# A nanobody against 5-carboxymethyl-2-hydroxymuconate isomerase

The target is the bacterial enzyme 5-carboxymethyl-2-hydroxymuconate isomerase, and the binder is a nanobody (VHH).

Target sequence: MPHFIIDCSQDILQQRSPDELMDTVYKAADETGLFAPNDIKVRLQPYQYYRLGTDKRSFLHVFGYIMEGRSKEQKANLSRQICIRLSELLADISFLSVNISDFETATYSNKALIHPENTDKDRHFGL

Starting nanobody: QVQLVESGGGLVQPGRSLRLSCAASGYILSLFVNAWYRQAPGKQRELVASIRANDVIEYADSVKGRFTISRDNGKNTVYLQMNSLKPEDTAVYYCNVARERYWGQGTQVTVSS

The two are predicted to dock like this:
């Protein structure tokens, strides 16, 4: 159930469409094979107001949230592949970064987990 | 820098077995989706089997129960065990890493009497 949230300066959207940016993140995540393709969720929020040091003009950051249980190496590769693919698309961007954070299984919930018929089945899916 | 080298193809009689190997350098296979594709003369390339980094495996319907994909992380190698081979399995078999990103050169498998 991975979520990737693209925060960016609004000027980025003059260079690349939201769909292109979201598809790039989707493809990079899918190439790692860590997730079922239908589980990968990507969204984008442009910022009108922001500050970047003294003279920098643009940023894009991807927050990746995934269920715990992947290794440090798998998570490092995930962030690296996303960053590589986006850097190819945005050669002149001032700040480009990606992080991967875990959801804890014990505190995570979704619609499937709360469905009575799925309670016993849910131990190995959808996460 | 990334190289994928297939081996294990050849000519065999129907009903026999072959094991294809794909050794990778420059990439850690277990960090990406790995797959075998095949292309018969005059046909489009088709997925045969795939294994994801979390070890979820998929097979084409035409090979289920006969073919097995596996990976040896210590050798950085993915395998395709092909049992009960049929003439329609005749094709060039390609190793693939990271969906459409990296491809091997292909190895010929010919099944005929």
């Amino acid at each position: 159930m991975p979520h990737f949230i693209i925060d960016c300066s609004q000027d980025i959207l003059q260079q690349r469409s939201p769909d292109e940016l979201m598809d790039t993140v989707y493809k990079a995540a899918d190439e790692t094979g860590l997730f079922a393709p239908n589980d990968i969720k990507v969204r984008l929020q442009p910022y009108q107001y922001y500050r970047l040091g003294t003279d920098k003009r643009s940023f894009l950051h991807v927050f990746g949230y995934i269920m715990e249980g992947r290794s440090k190496e798998q998570k490092a590769n995930l962030s690296r592949q996303i960053c590589i693919r986006l850097s190819e698309l945005l050669a002149d961007i001032s700040f480009l970064s990606v992080n991967i954070s875990d959801f804890e299984t014990a505190t995570y919930s979704n619609k499937a987990l709360i469905h009575p018929e799925n309670t016993d089945k849910d131990r190995h899916f959808g996460l | 820098q990334v190289q994928l080298v297939e081996s294990g193809g050849g000519l065999v009689q129907p009903g026999r077995s072959l094991r294809l190997s794909c050794a990778a350098s420059g990439y850690i296979l277990s960090l990406f989706v790995n797959a075998w594709y095949r292309q018969a003369p005059g046909k489009q390339r088709e997925l045969v089997a795939s294994i994801r980094a979390n070890d979820v495996i998929e097979y084409a319907d035409s090979v289920k129960g006969r073919f097995t994909i596996s990976r040896d992380n210590g050798k950085n190698t993915v395998y395709l065990q092909m049992n009960s081979l049929k003439p329609e399995d005749t094709a060039v078999y390609y190793c693939n890493v990271a969906r459409e990103r990296y491809w091997g050169q292909g190895t010929q498998v010919t099944v005929s009497s």

The site includes helical target residues such as D30, E31, Q74, N77 and Q81, along with loop residues G33 to A36, G69 and R70. Numbering runs sequentially along each chain, with no antibody scheme. All structures and effects of sequence changes are inferred from predictions, and none is measured.

1. What does N54D/R99S, in CDR2 and CDR3, do to the starting design? Computed binding goes down sharply, and the model cannot place the nanobody reliably. Binder R99 had rested against target D30 and E31, forming a salt bridge with D30, while binder N54 only grazed target G33 and L34. Removing a positive charge and adding a negative one may suit this acidic area poorly, but the two effects cannot be separated.

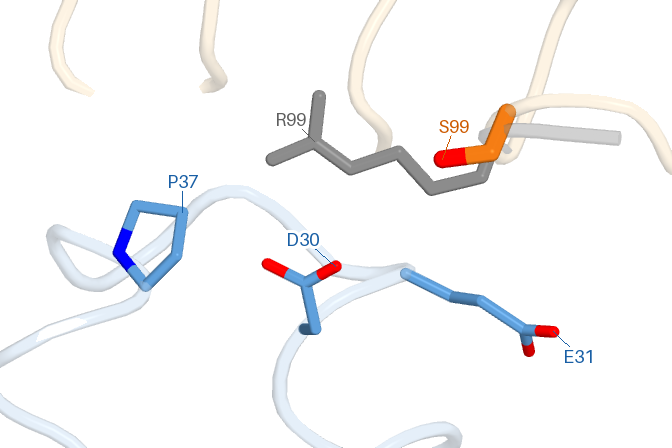
R99S near target D30, E31 and P37, overlaid on the earlier pose, with the old side chain gray, the new one orange and target residues blue. Only one of the repeated predictions is pictured each time, with dashes for its possible hydrogen bonds; the text follows the consensus of the predictions, so the two can differ.

2. How does L31F/F32M in CDR1 fare? It brings a large predicted loss, with no dependable binding position. Binder L31 had nestled against target E73, Q74 and N77, and binder F32 against target Q81. Both replacements are hydrophobic, which suggests that shape also matters at one or both positions.

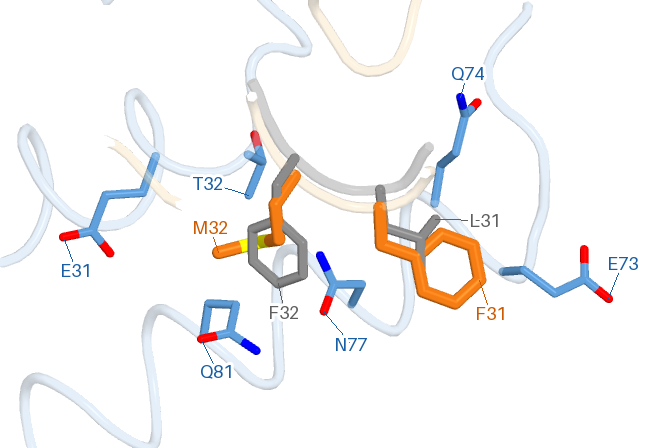
L31F/F32M with target E31, T32, E73, Q74, N77 and Q81.

3. What happens with A53F in CDR2? Computed binding goes up, and the change is kept. Phenylalanine retains alanine's backbone hydrogen bond with target G33 and also reaches target L34, R70 and Q74. The ring probably covers nonpolar surface that a methyl group leaves exposed. Next door, binder R52 shifts its hydrogen bond from the backbone of target F35 to that of G33.

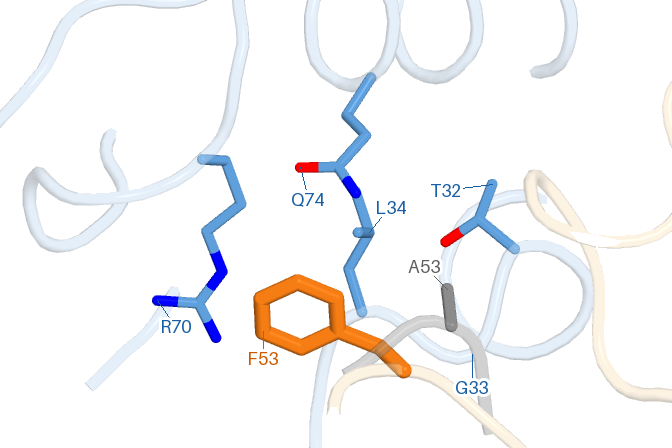
A53F with target G33, L34, R70 and Q74.

4. What comes of adding N54G/E100D, in CDR2 and CDR3? The pair gives a predicted gain and joins A53F in the best design so far. Neither position touches the target consistently before or after, so the contacts do not explain the result, and neither change can be credited alone.

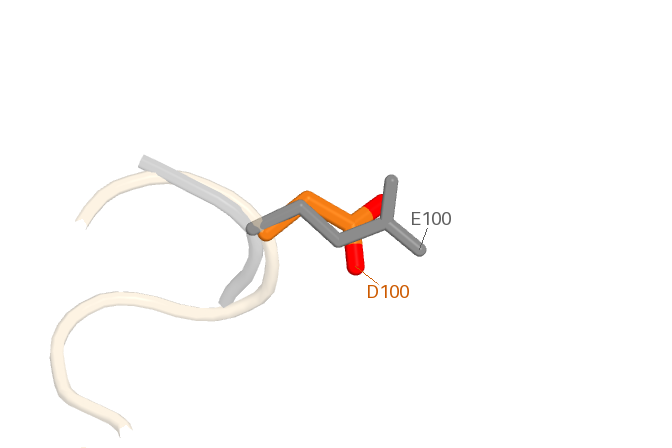
E100D, with no target residue close enough to draw.

5. How does the calculation treat F53L? It is disfavored, so F53 stays. Leucine keeps the backbone bond with target G33 and the contact with L34, but no longer meets R70 or Q74. Binder R52 also loses its hydrogen bond to G33. The larger, flat ring seems better able to span this patch.

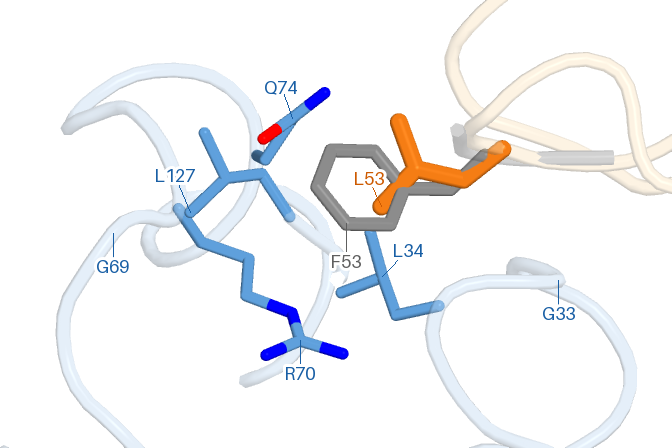
F53L with target G33, L34, R70 and Q74.

6. What is the effect of L31Y/F53S? The predicted loss is large, and the nanobody has no well-defined placement. Serine is probably too small to replace the ring against target L34, R70 and Q74, and tyrosine may fit poorly in leucine's place beside E73, Q74 and N77. Either could be responsible.

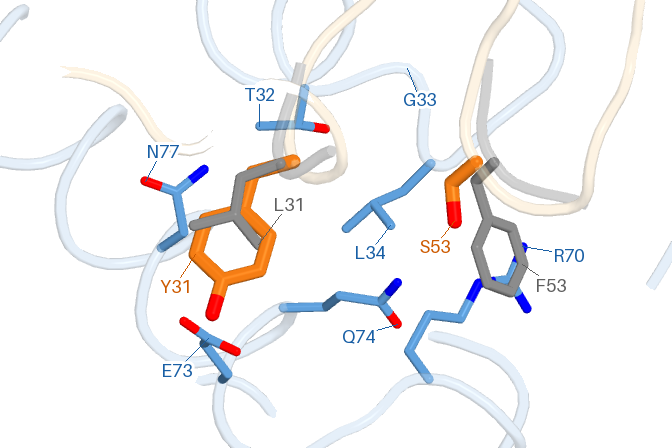
L31Y/F53S overlaid on the earlier pose, near target L34, R70, E73, Q74 and N77.

7. What does R99G do? Computed binding falls steeply. Glycine gives up the salt bridge with target D30 and only brushes E31. Binder A98 loses contact with E31 too, although binder V33 now leans on it. Binder R52 trades its hydrogen bond with target G33 for a salt bridge and a hydrogen bond with D30, which apparently cannot make up for the missing side chain.

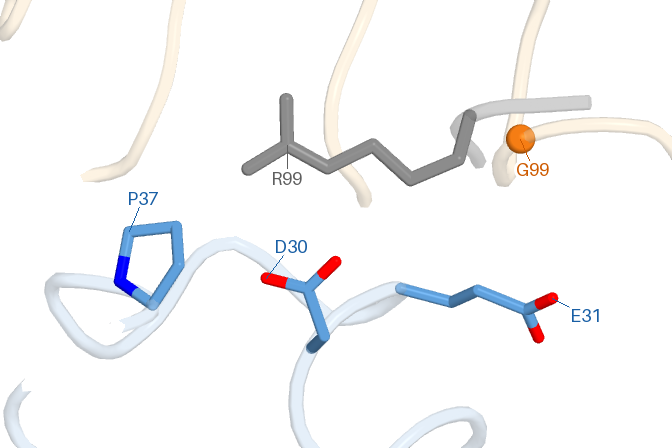
R99G with target D30, E31 and P37.

8. How does F32S compare with the best design so far? It is strongly disfavored by the calculation. Serine makes a backbone hydrogen bond with target T32, but the ring's contact with target Q81 disappears. The surface buried by phenylalanine appears to be worth much more than the new bond.

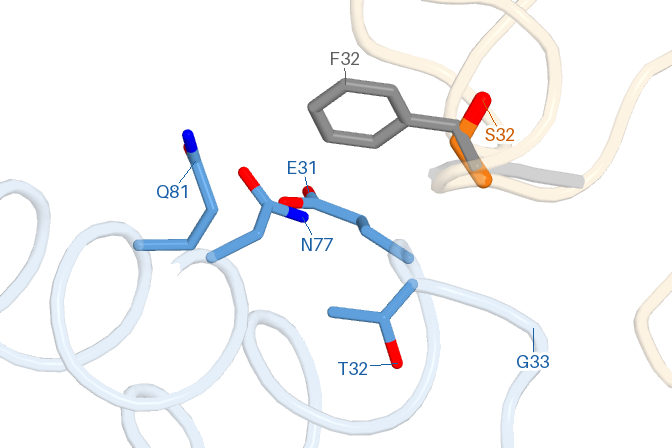
F32S with target E31, T32, N77 and Q81.

9. What follows from I28P in CDR1? There is a predicted gain, and P28 is carried forward with F53, G54 and D100. Like isoleucine, proline makes only glancing contact with target E73. Its neighbor, binder Y27, now lies against target N77 and hydrogen bonds to it. Proline restricts the backbone and may hold the loop in a shape that presents this tyrosine.

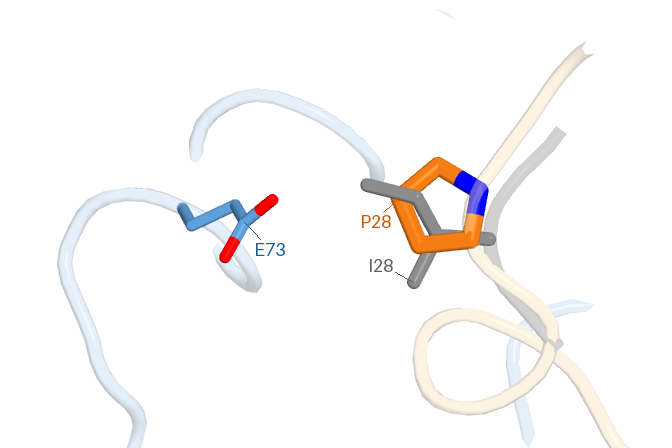
I28P beside target E73.

10. What about S30G in CDR1? Computed binding is essentially unchanged, and S30 remains. Neither residue has a lasting contact with the target. Binder R52 loses its hydrogen bond to target G33, which suggests that this particular bond is not decisive.

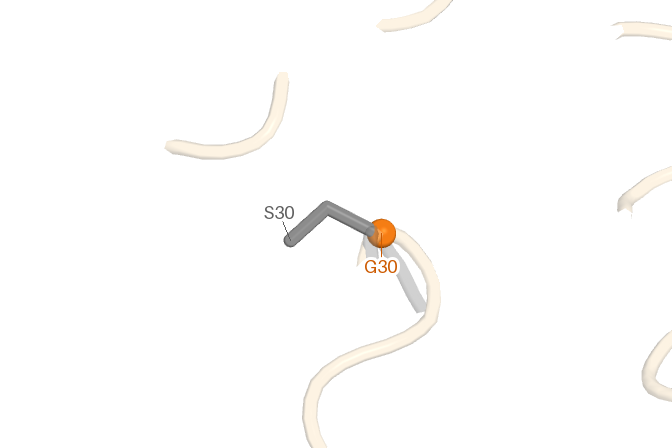
S30G, with no target residue within drawing range.

11. What does F53L do now that P28 is present? Computed binding goes down again. Leucine still holds target G33 and L34 while losing R70 and Q74. This time no other contact is lost, which strengthens the inference that the ring's reach is what matters.

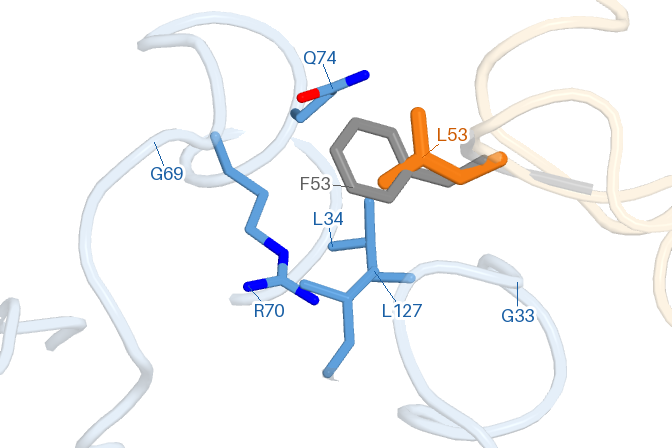
F53L with target G33, L34, R70 and Q74.

12. How does L31Y/A98N, in CDR1 and CDR3, turn out? It produces a large predicted loss and leaves the binding position uncertain. Tyrosine again replaces the leucine facing target E73, Q74 and N77, while asparagine puts a larger, polar group where binder A98 touched target E31. Crowding is plausible at either place, but this step isolates neither.

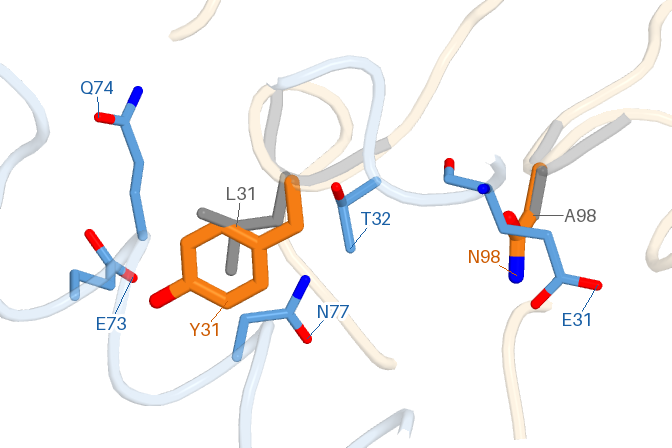
L31Y/A98N overlaid on the earlier pose, near target E31, E73, Q74 and N77.

13. What is the result of Y27R/F32P in CDR1? The calculation heavily disfavors it and finds no convincing placement. The pair removes the tyrosine bonded to target N77 and the phenylalanine that by now touches both target E31 and Q81. Proline may also distort the loop. Step 8 suggests that losing F32 could be enough, so little can be concluded about Y27R.

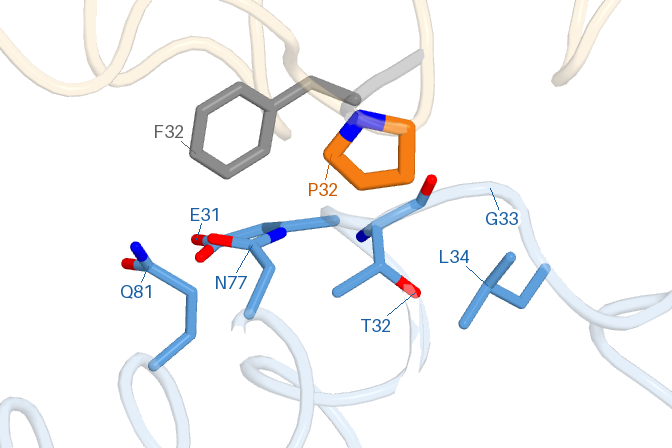
F32P overlaid on the earlier pose, near target E31, T32 and Q81.

14. Where does L31S lead? It leads to a predicted loss. The backbone hydrogen bond to target N77 survives, but the side-chain packing against E73, Q74 and N77 is gone. Binder D100 also ceases to sit near the like-charged target E31, yet any relief is insufficient. Leucine's nonpolar bulk probably contributes by covering this stretch of helix.

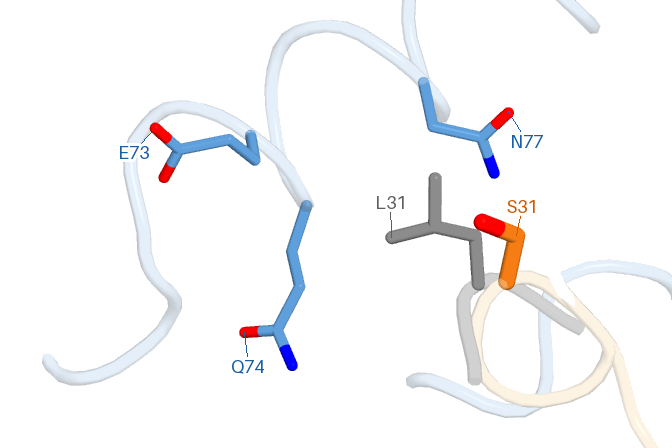
L31S with target E73, Q74 and N77.

15. What does R99V do? Computed binding drops. Valine still touches target D30 and E31 but cannot form a salt bridge. Binder R52 leaves its hydrogen bond with target G33 to pair with D30, bond to the backbone of F35 and touch P37, while binder D100 is no longer close to E31. The loss is milder than with glycine in step 7, suggesting that both bulk and positive charge count at position 99.

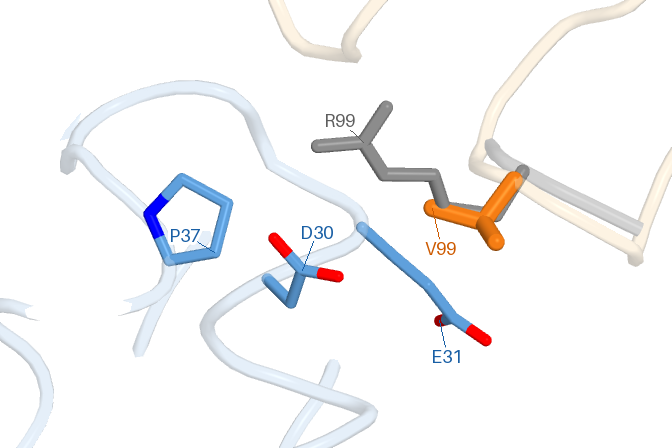
R99V with target D30, E31 and P37.

16. What happens with R52L in CDR2? The predicted loss is large, and the model no longer settles on a binding position. Arginine had lain against target G33 and hydrogen bonded to its backbone. That bond was dispensable in step 10, so the likelier need is a long, charged side chain able to reach several partners around this loop, which leucine cannot supply.

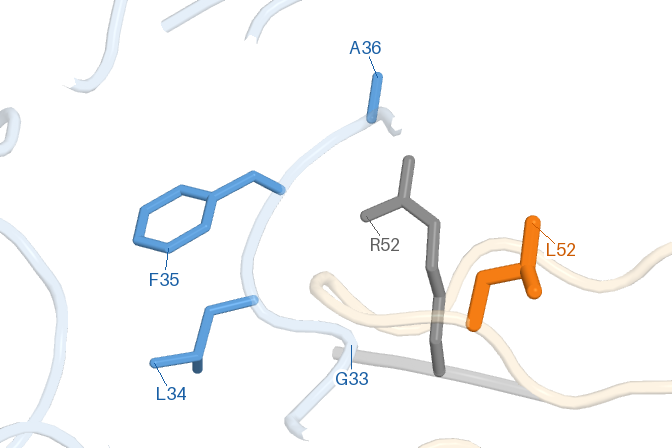
R52L overlaid on the earlier pose, near target G33, L34, F35 and A36.

17. How does L29I in CDR1 fare? The calculation shows no real difference, and L29 is retained. Neither residue engages the target consistently, so exchanging these similar hydrophobic side chains probably leaves the interface undisturbed.

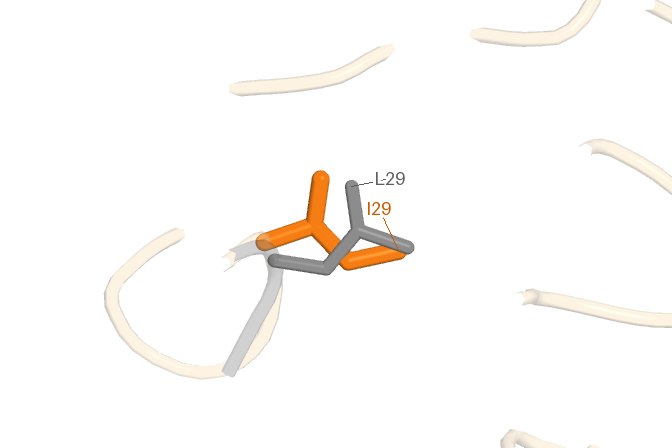
L29I, with no target residue near enough to show.

18. What is the effect of N34Q in CDR1? Computed binding stays about level, and the change is not adopted. Neither amide has a persistent target contact. As in step 10, binder R52 loses its hydrogen bond to target G33 at no evident cost.

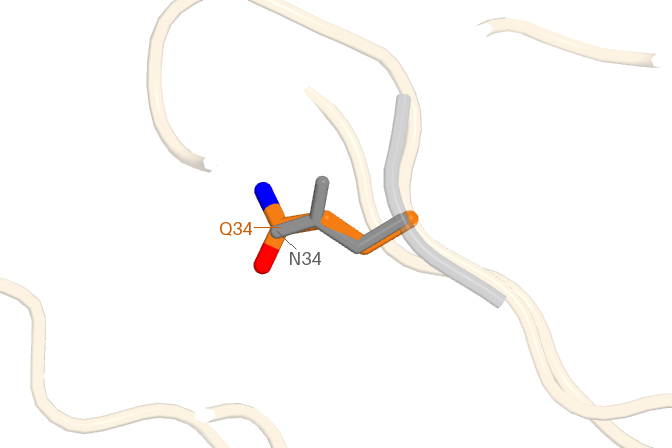
N34Q, with no target residue close enough to draw.

19. What comes of L31T/A98R? Computed binding goes far down, with no trustworthy placement. Threonine offers less nonpolar surface to target E73, Q74 and N77 than leucine does. Arginine might complement the charge of target E31, but could be too large for alanine's spot. The share of each change is unknown.

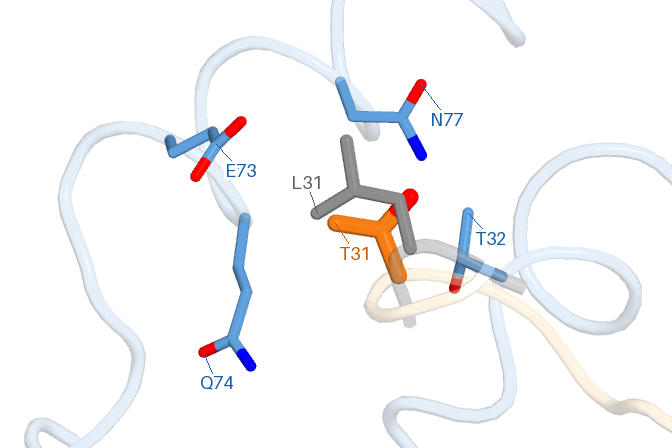
L31T overlaid on the earlier pose, near target E73, Q74 and N77.

The best design overall comes from step 9 and carries I28P/A53F/N54G/E100D. Its predicted binding is far better than that of the starting design, though confidence in the modelled interface is only moderate.

Final nanobody: QVQLVESGGGLVQPGRSLRLSCAASGYPLSLFVNAWYRQAPGKQRELVASIRFGDVIEYADSVKGRFTISRDNGKNTVYLQMNSLKPEDTAVYYCNVARDRYWGQGTQVTVSS

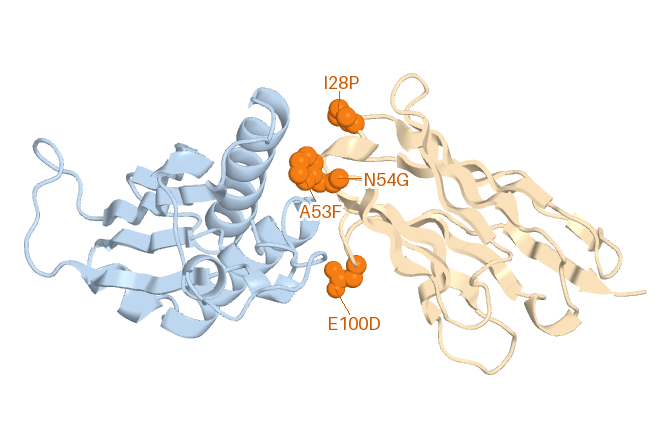
The whole final complex, with the target pale blue, the binder pale orange and the side chains that differ from the start as orange spheres.

Against this target, the predictions favor hydrophobic side chains of the right size along the helix and its neighboring loop. These are binder L31 against target E73, Q74 and N77, binder F32 against E31 and Q81, and binder F53 across L34, R70 and Q74. Binder P28 is also favored, perhaps because it brings Y27 onto target N77. Backbone hydrogen bonds join binder L31, V33 and F53 to target N77, E31 and G33, respectively.

Around the target's acidic patch and the adjoining loop, the predictions favor arginine, with binder R99 paired with target D30 and binder R52 beside target G33. Binder R101 forms salt bridges with target E31 and E88, but is never varied. G54 and D100 are supported only as a pair, and A98 is replaced only in disfavored pairs.

The changes to avoid, by these calculations, are smaller side chains at binder positions 31, 32 and 53 and uncharged replacements for R52 or R99. Larger aromatics at position 31 also call for caution, although they appear only alongside other changes. The modest substitutions at binder positions 29, 30 and 34, which lack consistent target contact, make little predicted difference.